Interviewer: The target is a phosphoesterase from Bacillota: MRILVVSDTHGDVYSLQQAVLQQPKAEVIIHLGDGASEASDLKFQYPNKAVLQVRGNCDWGNSLPIFGIQTIEGKRFFFTHGHAYHAKSGMLSLVMAARENHADVLLFGHTHLAVTDYENGLYIMNPGTLSGSGCGRKTYGIVDITPAGIVTNIMNLR

The starting antibody Fv, numbered sequentially along each chain, is: VH: QVQLVQSGAEVKKPGSSVKVSCKASGGSFDSYTIIWVRQAPGQGLEWMGRIIPSVGNTNYAQKFQGRVTITADKSTTTAYMELSSLRSEDTAVYYCARGLDNDIFSAIADWGQGTLVTVSS VL: DIQMTQSPSTLSASVGDRVTITCRASQSISNYLAWYQQKPGKAPKLLIYKASTLQSGVPSRFSGSGSGTEFTLTISSLQPDDFATYYCQQYRRTPWTFGQGTKLEIK

All structures and effects on binding here are a model's predictions, presumably reasonable but not measured.

What does heavy-chain Asn57Glu + light-chain Arg92Phe do?

Designer: Predicted affinity falls sharply, and no reliable pose emerges. Asn57 originally hydrogen-bonds to the backbone of target Val51, while Arg92 forms salt bridges with target Glu27 and Glu73. Glutamate lacks asparagine's hydrogen-bond donor and phenylalanine has no charge, so either could be responsible.

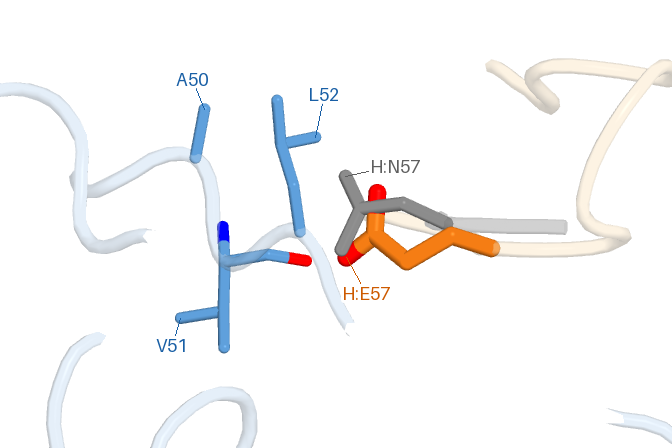
Heavy-chain Asn57Glu overlaid on the earlier pose near target Val51 and Leu52, with the old side chain gray, the new one orange and target residues blue. Dashes in these pictures mark polar contacts in a single prediction; a bond that most other predictions lack is treated as absent in the text.

Interviewer: And heavy-chain Ile104Arg + light-chain Arg92Asn?

Designer: This candidate scores far below the starting design, with its placement uncertain. Ile104, in CDR-H3, rests against target Gln70 and Ile72 and pairs backbones with Thr71. A long, charged arginine may suit that spot poorly, but Arg92 is removed too.

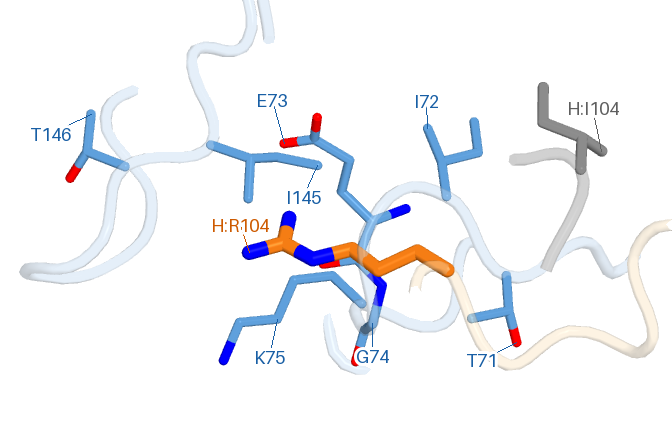
Heavy-chain Ile104Arg overlaid on the earlier pose near target Thr71, Ile72 and Glu73.

Interviewer: What about heavy-chain Asp103Ser + light-chain Arg93Ser?

Designer: It is predicted to impair binding severely, leaving no dependable pose. Asp103 hydrogen-bonds to the backbone of target Glu73 and Gly74, which serine may be too short to reach. The salt bridge from Arg93 to target Glu27 is also given up.

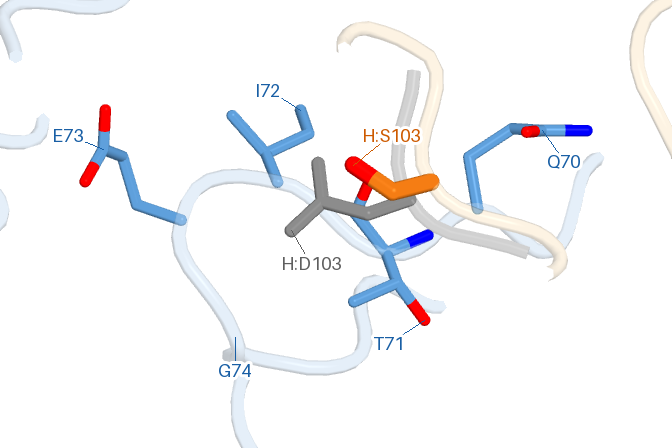
Heavy-chain Asp103Ser beside target Thr71, Ile72, Glu73 and Gly74.

Interviewer: How does heavy-chain Arg50His + Phe105Arg fare?

Designer: Predicted affinity is about unchanged, so the starting design stays. Arg50 only grazes the target, and histidine makes no lasting contact. Position 105 trades packing on target Met1 and Val28 for salt bridges with Glu27 and Glu73. These may offset the lost packing and a new approach between like charges, heavy-chain Asp103 and target Glu73.

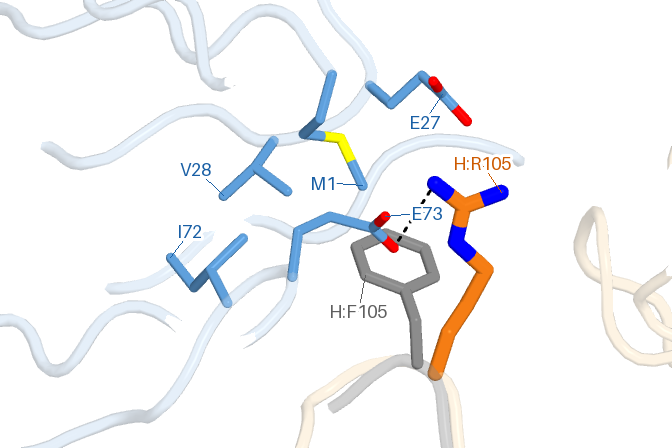
Heavy-chain Phe105Arg among target Met1, Glu27, Val28 and Glu73.

Interviewer: What happens with heavy-chain Asp101Thr + Asn102Thr?

Designer: Predicted affinity increases, and both replacements carry forward. The contacts don't explain why: position 101 has no stable hold on the target either way, and Thr102 repeats asparagine's hydrogen bonds to target Gln70 and Thr71.

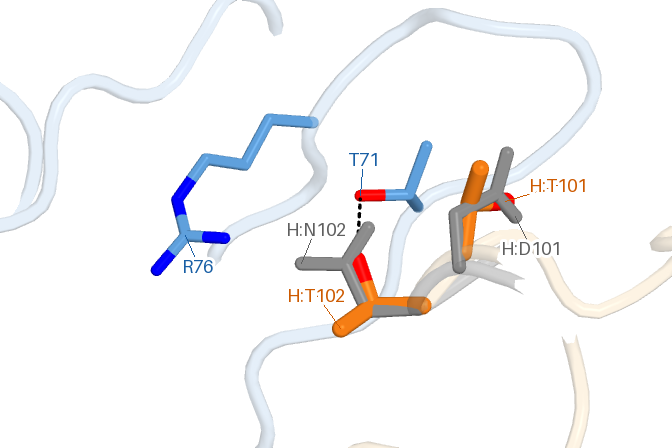
Heavy-chain Asp101Thr + Asn102Thr with target Thr71 and Arg76.

Interviewer: On that design, what does heavy-chain Ile104Leu + light-chain Thr94Ser do?

Designer: It is predicted to improve binding and becomes the best design so far. Leu104 keeps the backbone pairing with target Thr71 and extends its packing from Ile72 to Val28 and Gln70, so its shape may fit better. Where Thr94 bonds to the backbone of target Asn48, Ser94 hydrogen-bonds with both Pro47 and Asn48. Either could outweigh the hydrogen bonds lost from heavy-chain Asn59 and Thr102.

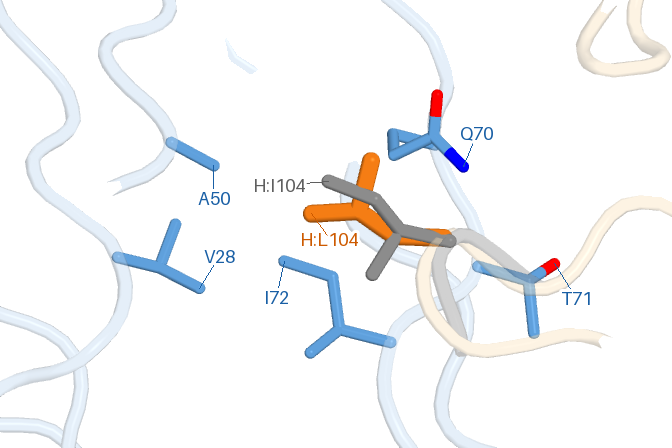
Heavy-chain Ile104Leu beside target Val28, Gln70, Thr71 and Ile72.

Interviewer: And heavy-chain Leu104Phe + light-chain Ser94Asn?

Designer: That scores far below the best design so far. The bulkier ring leaves target Val28 and Ile72 for Ala50 and Leu52, while Asn94 touches target Asn48 without serine's hydrogen bonds. Both positions may favor smaller side chains.

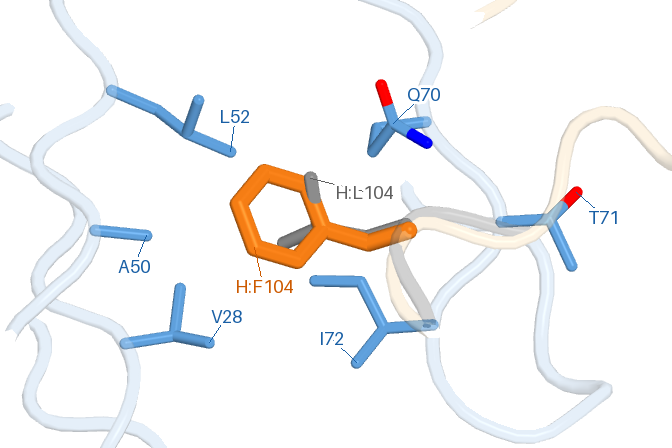
Heavy-chain Leu104Phe among target Val28, Ala50, Leu52 and Ile72.

Interviewer: What comes of heavy-chain Arg50Gly + Asn57Gln?

Designer: Predicted affinity drops steeply. The longer Gln57 hydrogen-bonds to target Lys43 instead of the Val51 backbone, and light-chain Arg92 loses its bridge to target Glu73. Asparagine's reach may matter, though Gly50, which has no steady target contact, could also loosen the antibody's own structure.

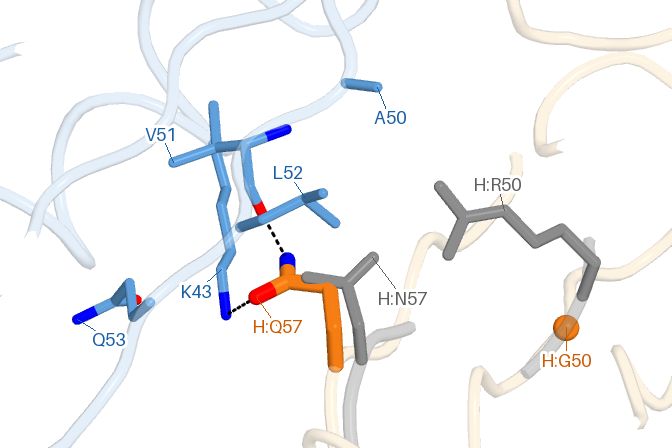
Heavy-chain Arg50Gly + Asn57Gln near target Lys43, Ala50, Val51 and Leu52.

Interviewer: How about heavy-chain Asp103Gly + light-chain Ser94Asn?

Designer: The pair is predicted to impair binding greatly. Glycine has no side chain to bond with the backbone of target Glu73 and Gly74, and merely brushes Gln70 and Thr71. Asn94 again lacks the bond to target Pro47, so the cause may be shared.

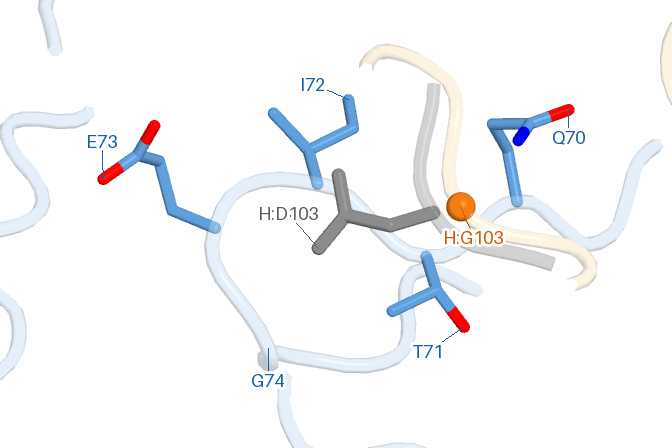
Heavy-chain Asp103Gly beside target Gln70, Thr71, Glu73 and Gly74.

Interviewer: What does heavy-chain Val55Leu + light-chain Tyr32Lys give?

Designer: It scores above the best design so far, and both replacements are kept. In CDR-H2, Val55 hardly reaches the target, whereas the longer leucine settles against target Leu52, Gly68 and Phe79, a largely nonpolar patch. Lys32 turns tyrosine's hydrogen bond with target Glu73 into a salt bridge. Light-chain Arg92 lets go of Glu73, while Arg93 gains a bridge to target Glu27. Better packing and charge pairing may both contribute.

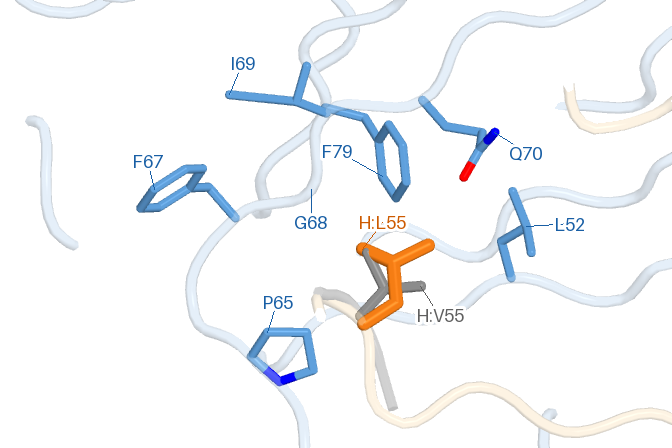
Heavy-chain Val55Leu beside target Leu52, Gly68 and Phe79.

Interviewer: From there, what about heavy-chain Thr102Asp + light-chain Arg93Ser?

Designer: Predicted affinity stays about level, and neither is kept. Asp102 adds a hydrogen bond to target Thr71 and a salt bridge to Arg76, while Ser93 gives up the bridge to target Glu27. The effects may cancel. This also points to Asp103Ser as the likelier problem in its earlier pairing with Arg93Ser, although the background differs.

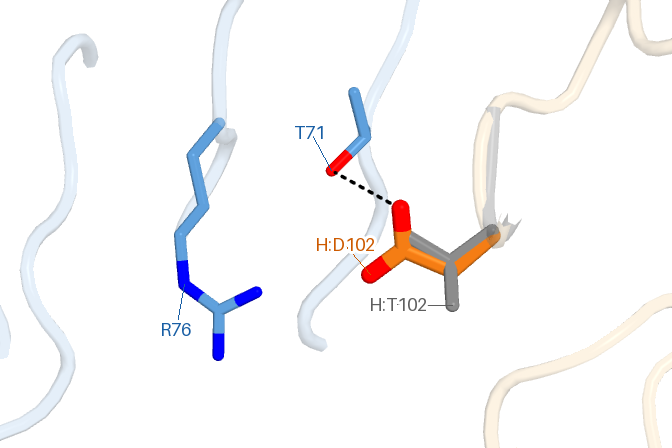
Heavy-chain Thr102Asp with target Thr71 and Arg76.

Interviewer: And heavy-chain Thr102Asp + Asp103Tyr?

Designer: Predicted affinity decreases. Asp102 again reaches target Arg76, but Tyr103 only leans on target Thr71, without aspartate's bonds to the Glu73 and Gly74 backbone. Every candidate replacing Asp103 scores lower, suggesting that a compact carboxylate suits this target loop.

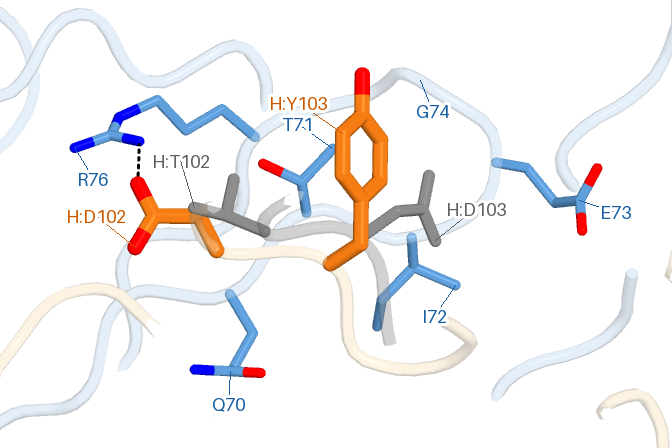
Heavy-chain Thr102Asp + Asp103Tyr near target Thr71, Glu73, Gly74 and Arg76.

Interviewer: What is the result of heavy-chain Leu55Trp + Phe105Glu?

Designer: It scores far below the best design so far. Tryptophan keeps leucine's contacts and adds target Pro65 and a hydrogen bond to Gln70. Glu105, however, abandons packing on target Met1, Val28 and Ile72 and puts a negative charge near Glu73. Since arginine is tolerated there in an earlier candidate, repulsion is a plausible cause, though tryptophan's bulk may contribute.

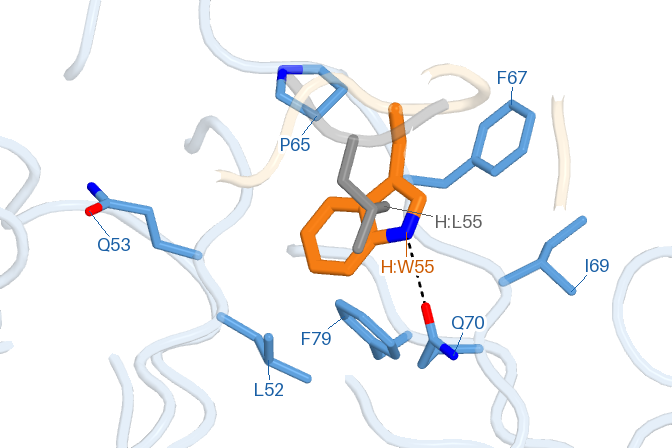
Heavy-chain Leu55Trp beside target Leu52, Pro65, Gln70 and Phe79.

Interviewer: How does heavy-chain Leu55Thr + Leu104Asp do?

Designer: Predicted affinity decreases greatly, and the pose becomes unreliable. Leu55 covers target Leu52 and Phe79, and Leu104 covers Val28 and Ile72. A short polar residue and a charged one probably suit these greasy surfaces poorly.

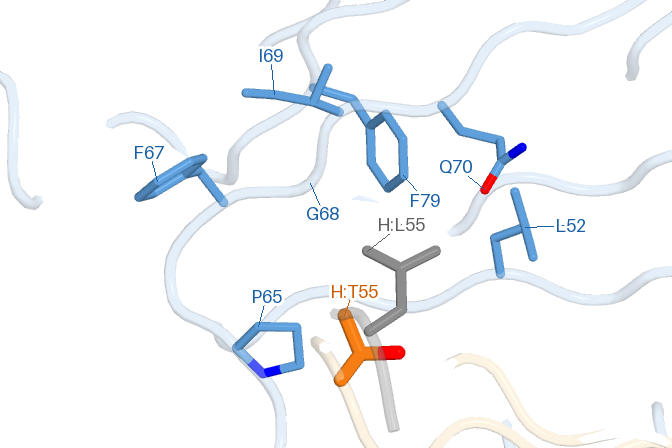
Heavy-chain Leu55Thr overlaid on the earlier pose near target Leu52, Gly68 and Phe79.

Interviewer: Which design is best overall?

Designer: The one carrying heavy-chain Val55Leu + Asp101Thr + Asn102Thr + Ile104Leu and light-chain Tyr32Lys + Thr94Ser. It scores far above the start, with a confidently predicted interface: VH: QVQLVQSGAEVKKPGSSVKVSCKASGGSFDSYTIIWVRQAPGQGLEWMGRIIPSLGNTNYAQKFQGRVTITADKSTTTAYMELSSLRSEDTAVYYCARGLTTDLFSAIADWGQGTLVTVSS VL: DIQMTQSPSTLSASVGDRVTITCRASQSISNKLAWYQQKPGKAPKLLIYKASTLQSGVPSRFSGSGSGTEFTLTISSLQPDDFATYYCQQYRRSPWTFGQGTKLEIK

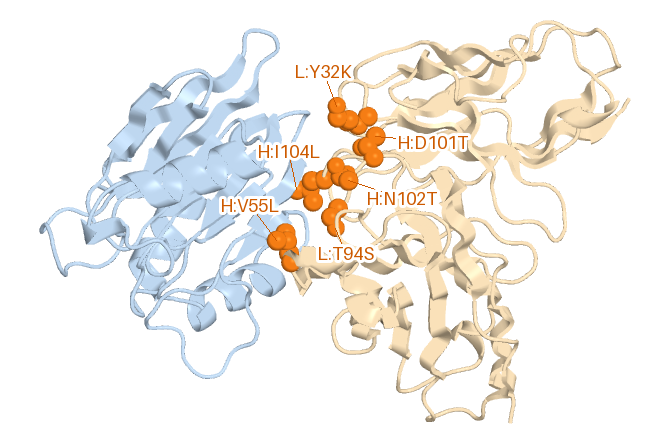
The final complex, with the target pale blue, the antibody pale orange and side chains that differ from the start as orange spheres.

Interviewer: What does this target want from a binder?

Designer: The predictions favor medium-sized hydrophobic side chains at heavy-chain 55 and 104, with leucine covering target Leu52 and Phe79 from the first, and Val28 and Ile72 from the second. Heavy-chain Phe105 extends the packing to target Met1, and the backbone at 102 and 104 bonds to target Gln70 and Thr71.

They also favor short polar side chains that meet the target's backbone: heavy-chain Asp103 at Glu73 and Gly74, heavy-chain Asn57 at Val51, and heavy-chain Asn59 and light-chain Ser94 at Pro47. Positive charge suits target Glu73 and Glu27, supplied by light-chain Lys32 and Arg93.

They argue against charge or a bulky ring at heavy-chain 104, an acid at 105, longer side chains at 57, asparagine at light-chain 94, and replacing heavy-chain Asp103 or light-chain Arg92. Because the replacements come in pairs, each single-position preference remains an inference.